# Substitutions in a minibinder against a RidA family protein

An exposed aspartate, just where a loop runs into a helix, marks this site on a RidA family protein from Chloroflexota. All structures and binding outcomes here are computer predictions, not measurements.

Target sequence: MAQKKVINPRSLPQLGLPLSPGIRMGNLVFVSGIVARPDPATGQWEPDIRAQVRSCLENIRTILEEGGTSLGHVVSVTSYLKDRRFFDAYNGVYREFFPADPPARTTVQAELMRPEILVEISCIAAVPPQGA

Starting 93-residue minibinder: MPREVLRSEEYEIKIRGYLINVYIFELSDGSYGVRVYVYRARSGSEDPFADAEPVAELRYNVRDEREAEEALREAERFLRRIGIRGVRLRFLR

That aspartate, target D48, accepts hydrogen bonds from binder N21, Y23 and Y39. Below, residues belong to the binder unless marked as the target's. Each candidate is built on and compared with the current lead, initially the starting design.

## 1. M1R/F25Y/R42I/L89F

What do these substitutions do to predicted affinity?

Result: They lower it. On strand 2, F25 rests against target Q44, whereas Y25 meets target P47. Loop residue R42 loses its salt bridge to target E96 on becoming isoleucine. Positions 1 and 89 make no lasting contact, so the other two are likelier causes, though neither is isolated.

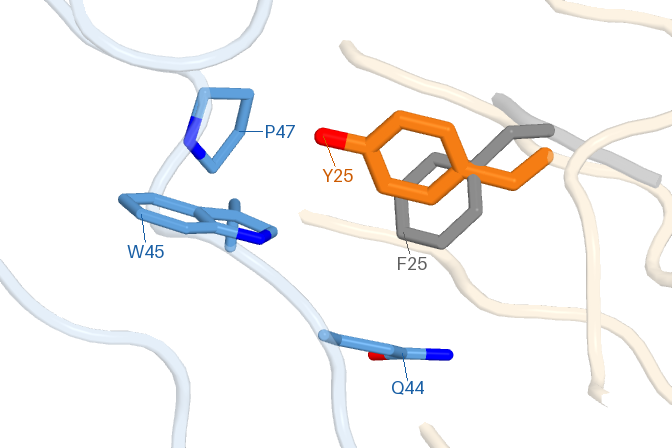
F25Y with target Q44, W45 and P47, showing the old side chain in gray, the new in orange and target residues in blue. Here and below, any dashes link polar atoms that lie close in one sampled model; the text counts only contacts that most of the models share.

## 2. D47E

Would D47E make a stronger or weaker predicted binder?

Result: Weaker. This loop position keeps a negative charge near target D88, and the longer glutamate may aggravate the repulsion. New hydrogen bonds from R3 to target T42 and Q44 apparently do not compensate.

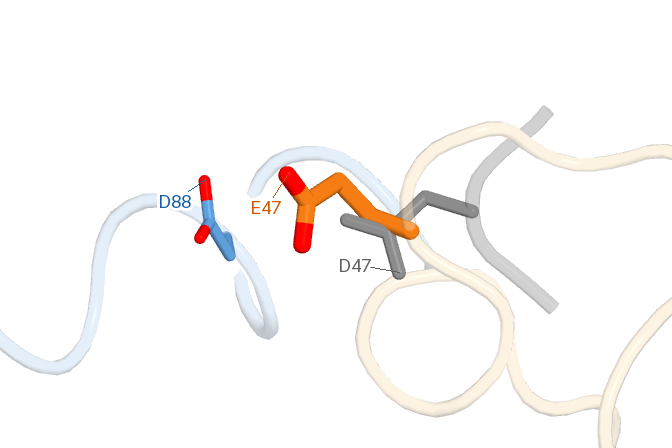
D47E with target D88.

## 3. R35E/Y37W/D51E/A52K

Does this candidate gain or lose predicted affinity?

Result: It loses heavily, and has no reliable placement. In the current lead, R35 and Y37 on strand 3 both lie against target P47, while loop residue D51 pairs with target R95 and A52 grazes target E96. An acid near target E46 or a bulky tryptophan could each be disruptive.

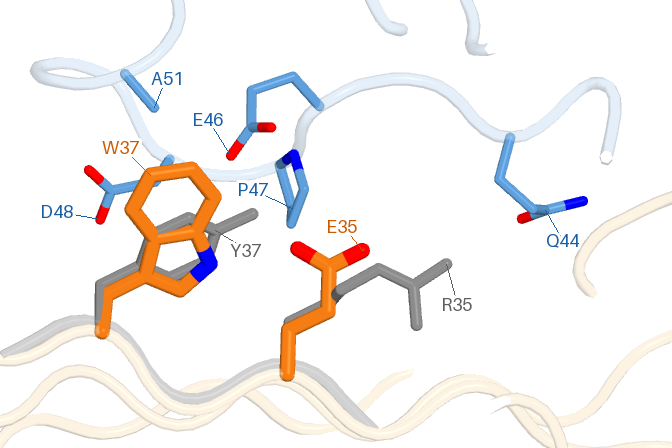
Y37W and R35E laid onto the earlier pose, with target Q44, E46, P47, D48 and A51.

## 4. L92R

Does predicted binding drop with L92R?

Result: No, it holds steady. Neither side chain at this loop position near the C-terminus consistently reaches the target. The substitution is not kept.

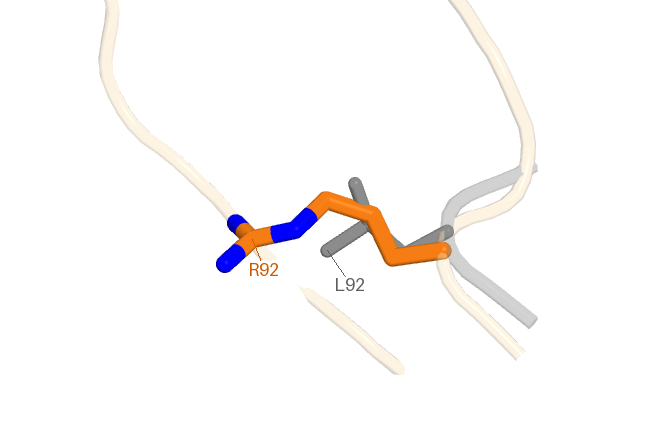
L92R, with no target residue close enough to draw.

## 5. K14E/I15V/P54L/E57L

Should this set go into affinity maturation?

Result: No; it is predicted to undermine binding severely, and the pose becomes uncertain. On strand 4, it removes the proline that sits against target R54, along with an acid near target E46. K14 and I15 on strand 1 have no regular target partners, but changing them might disturb the fold.

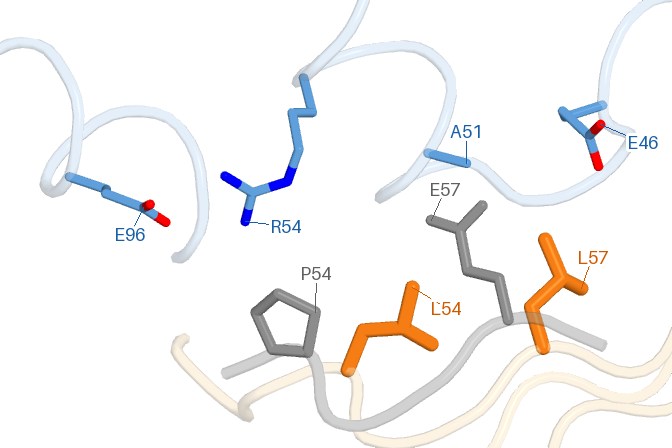
E57L and P54L with target E46, A51, R54 and E96.

## 6. Y37F

Would Y37F be a gain or a loss for predicted binding?

Result: A large loss, with no dependable pose. Y37 nestles against target E46, P47, D48 and A51, and hydrogen-bonds to that glutamate. Phenylalanine lacks only the hydroxyl, suggesting that this bond anchors strand 3.

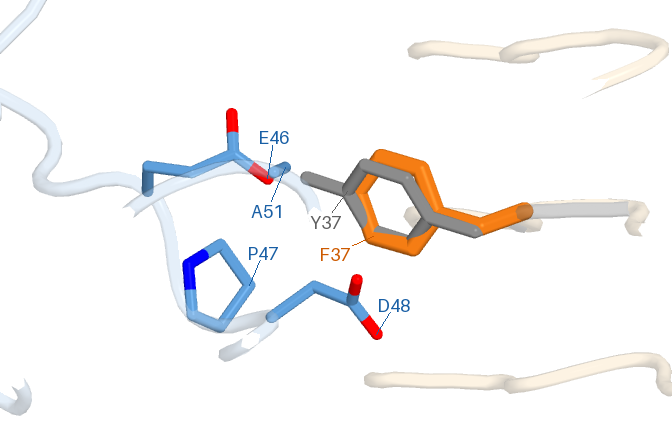
Y37F laid onto the earlier pose, with target E46, P47, D48 and A51.

## 7. E4P/L27F/P54L/E57L

What does this combination do to computed affinity?

Result: It lowers it. On strand 2, F27 presses against target Q44, which L27 only brushes, while F25 shifts from that glutamine to target P47. L54 loses proline's contact with target R54, a plausible cost. L57 skims target E46, and position 4 stays unengaged.

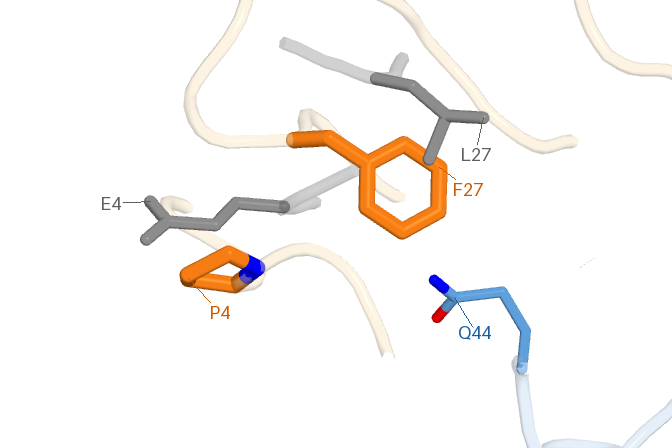
L27F and E4P with target Q44.

## 8. V36I

Would you expect V36I to give a stronger or weaker binder?

Result: Neither; predicted binding is comparable. Neither residue engages the target, probably because strand side chains alternate and this one points away from the face bearing R35 and Y37. The starting design remains the current lead.

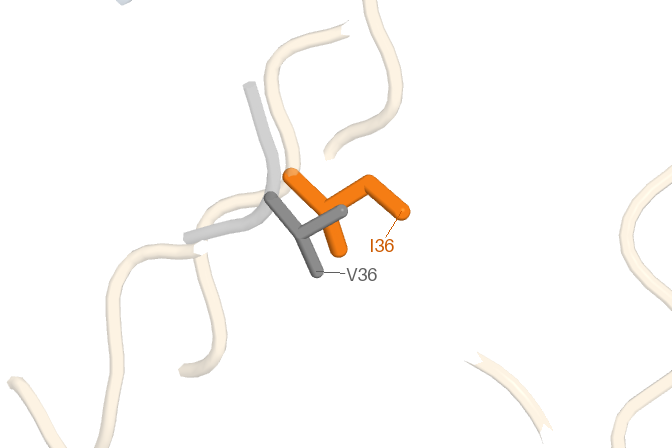
V36I, with no target residue near enough to show.

## 9. L19R

Does L19R gain or lose modelled affinity?

Result: It loses a great deal, and the binder cannot be placed reliably. L19 on strand 2 just reaches target R50, so arginine probably brings two positive charges together.

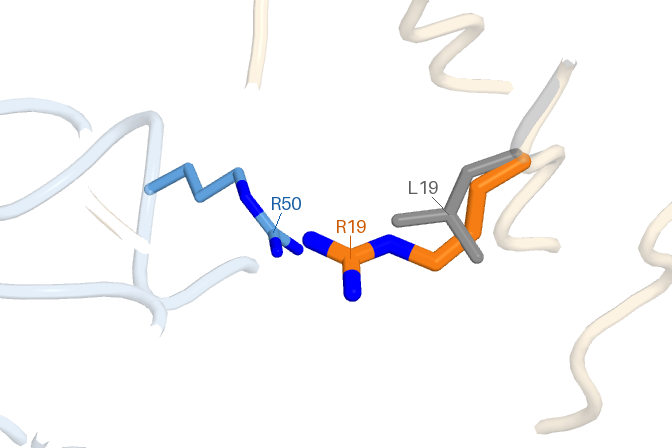
L19R laid onto the earlier pose, with target R50.

## 10. N21D/L27F/P54L/R85P

Does predicted binding drop for this candidate?

Result: Yes, sharply, leaving the pose in doubt. N21D on strand 2 turns a hydrogen-bond donor to target D48 into a like charge. That is a likely culprit, but the substitutions beside target Q44 and R54, or the proline at noncontacting loop position 85, may contribute.

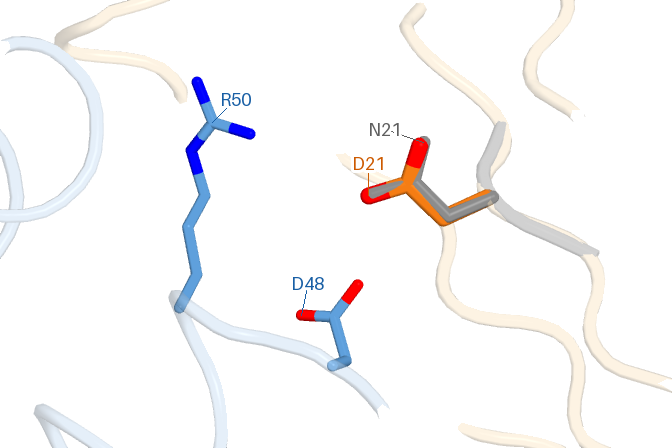
N21D laid onto the earlier pose, with target D48 and R50.

## 11. D47N

Should D47N go into affinity maturation?

Result: Yes; it is predicted to boost binding. Asparagine is about the size of aspartate but neutral, and only grazes target D88. Relief of repulsion is the likely reason, consistent with glutamate faring poorly here. This candidate becomes the current lead.

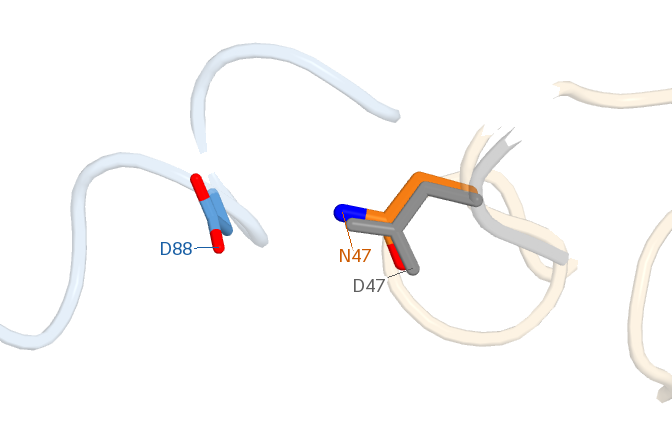
D47N with target D88.

## 12. R35Y

Would R35Y be a gain or a loss for computed binding?

Result: A large loss. In the current lead, R35 hydrogen-bonds to target Q44 and leans on target P47. With Y35 the binder docks differently, the tyrosine bonding to the backbone of target P40, A41 and T42. This arrangement seems a poor replacement, and is not kept.

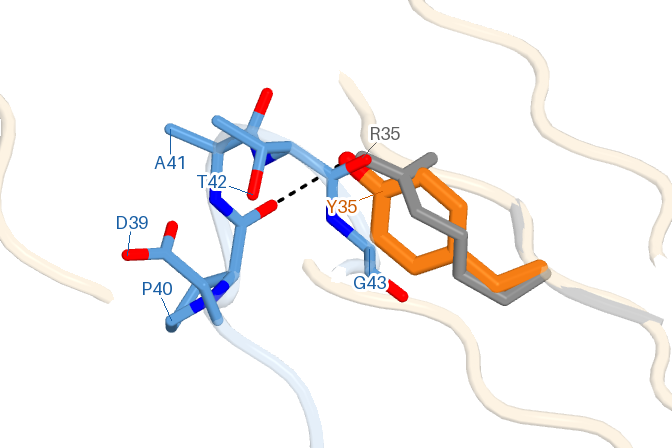
R35Y with the old binder laid onto the new pose, beside target D39, P40, A41, T42 and G43.

## 13. V5I/R35Y/F49Y/E57V

What do these substitutions do to modelled affinity?

Result: They raise it, and all four enter the current lead. Y35 now lies against target Q44 and P47. In the loop, Y49 preserves F49's backbone hydrogen bond to target R50. Neither I5 nor V57 holds a target contact, but E57V removes an acid near target E46. Since R35Y alone does badly, its effect evidently depends on its companions, though which one matters is unresolved.

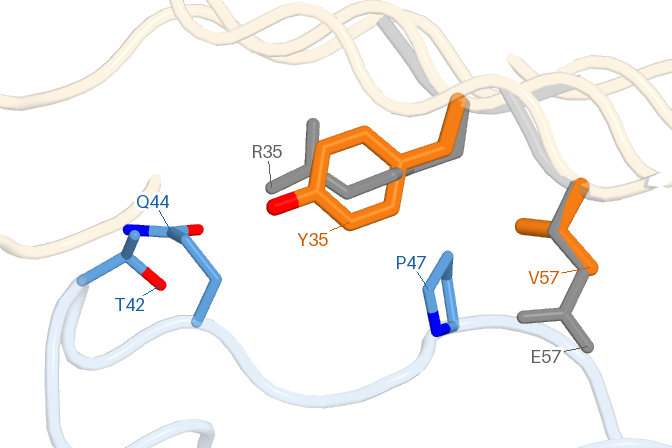
R35Y and E57V with target T42, Q44 and P47.

## 14. M1Q/F25N/L27S/N61G

Would this candidate be a stronger or weaker predicted binder?

Result: Much weaker, with no trustworthy pose. F25 and, more lightly, L27 cover target Q44, and small polar replacements probably give up that packing. Glycine in place of N61, which brushes target T42, may also loosen strand 4. M1 has no stable contact to lose.

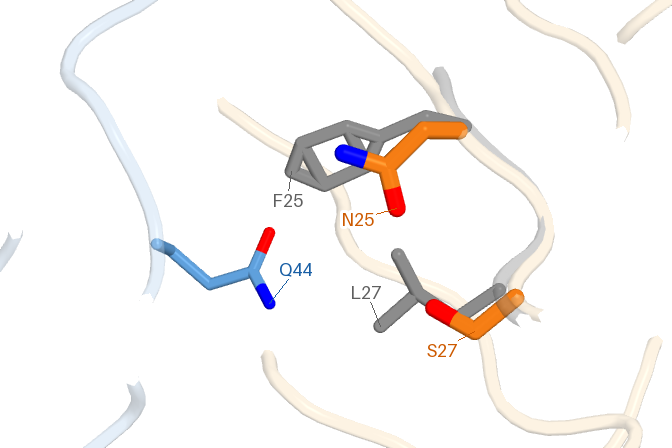
F25N and L27S laid onto the earlier pose, with target Q44.

## 15. R3P/L19K/L27I/A50I

Does this candidate gain or lose computed affinity?

Result: It loses substantially, and its placement is uncertain. Proline cannot reproduce R3's hydrogen bond to the backbone of target T42, and K19 puts a positive charge near target R50. A50I adds bulk where the loop meets target D88, while L27I alters a marginal contact with target Q44. Their effects cannot be separated.

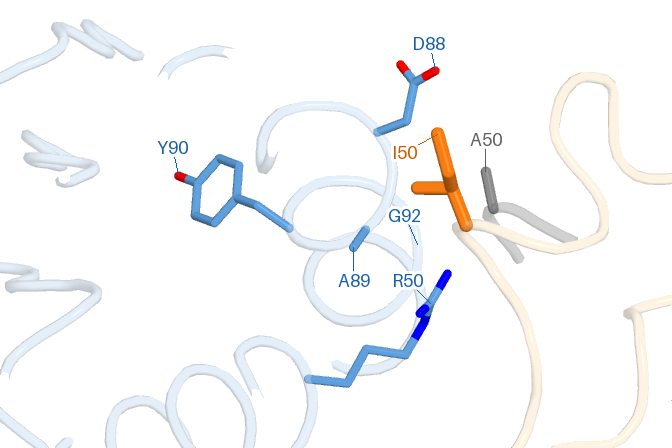
A50I laid onto the earlier pose, with target R50, D88, A89, Y90 and G92.

## 16. N21E

Does modelled binding drop with N21E?

Result: Yes, steeply, and no convincing pose emerges. Glutamate replaces a hydrogen-bond donor to target D48 with a longer, negative side chain. As with the N21D candidate, a lost bond and added repulsion would explain it.

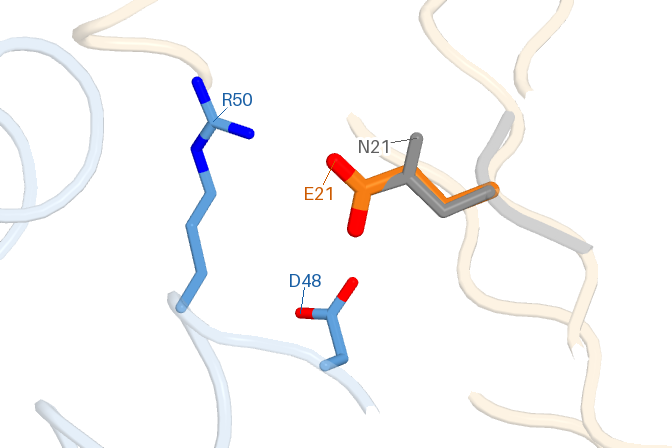
N21E laid onto the earlier pose, with target D48 and R50.

## 17. Y23W

Should Y23W go into affinity maturation?

Result: No; predicted binding falls greatly and the pose is unresolved. Y23 on strand 2 fits against target P47 and D48 and hydrogen-bonds to the latter. Tryptophan is larger and holds its donor elsewhere, so it probably cannot do both jobs.

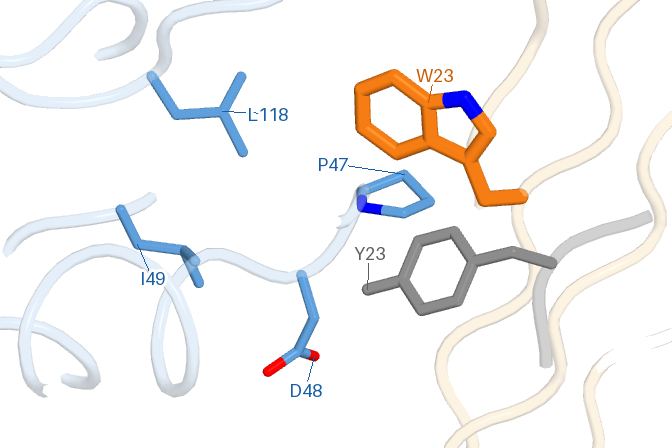
Y23W with target P47, D48, I49 and L118.

## What this target wants

The best design is candidate 13, carrying V5I/R35Y/D47N/F49Y/E57V. It is predicted to bind far better than the start, with a confidently modelled interface.

Final sequence: MPREILRSEEYEIKIRGYLINVYIFELSDGSYGVYVYVYRARSGSENPYADAEPVAVLRYNVRDEREAEEALREAERFLRRIGIRGVRLRFLR

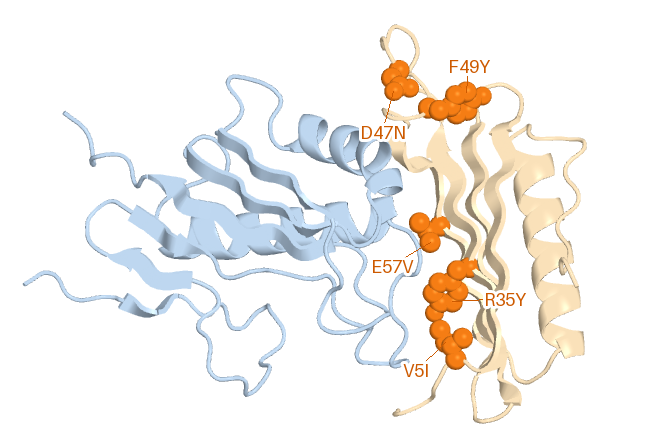
The final complex, with the target pale blue, the binder pale orange and side chains that differ from the start as orange spheres.

The predictions favor a sheet that offers neutral hydrogen-bond donors and aromatic rings to the target's E46, P47 and D48 loop. N21, Y23 and Y39 bond to target D48, while Y37's hydroxyl and R59's positive charge engage target E46. F25 covers target Q44, as does Y35, which is favored only alongside its companion substitutions.

Around this core, the favored design keeps R3 bonded to target T42, Y49's backbone bonded to target R50, and acidic D51 paired with target R95. Compact A50 and P54 sit against target D88 and R54, respectively. Neutral asparagine is preferred over an acid at position 47; removing the acid at 57 may also help, but is never tested alone.

The predictions disfavor acids at position 21, positive charges at 19, loss of the hydroxyl at 37 and tryptophan at 23. Single substitutions away from the interface, at 36 and 92, make little predicted difference.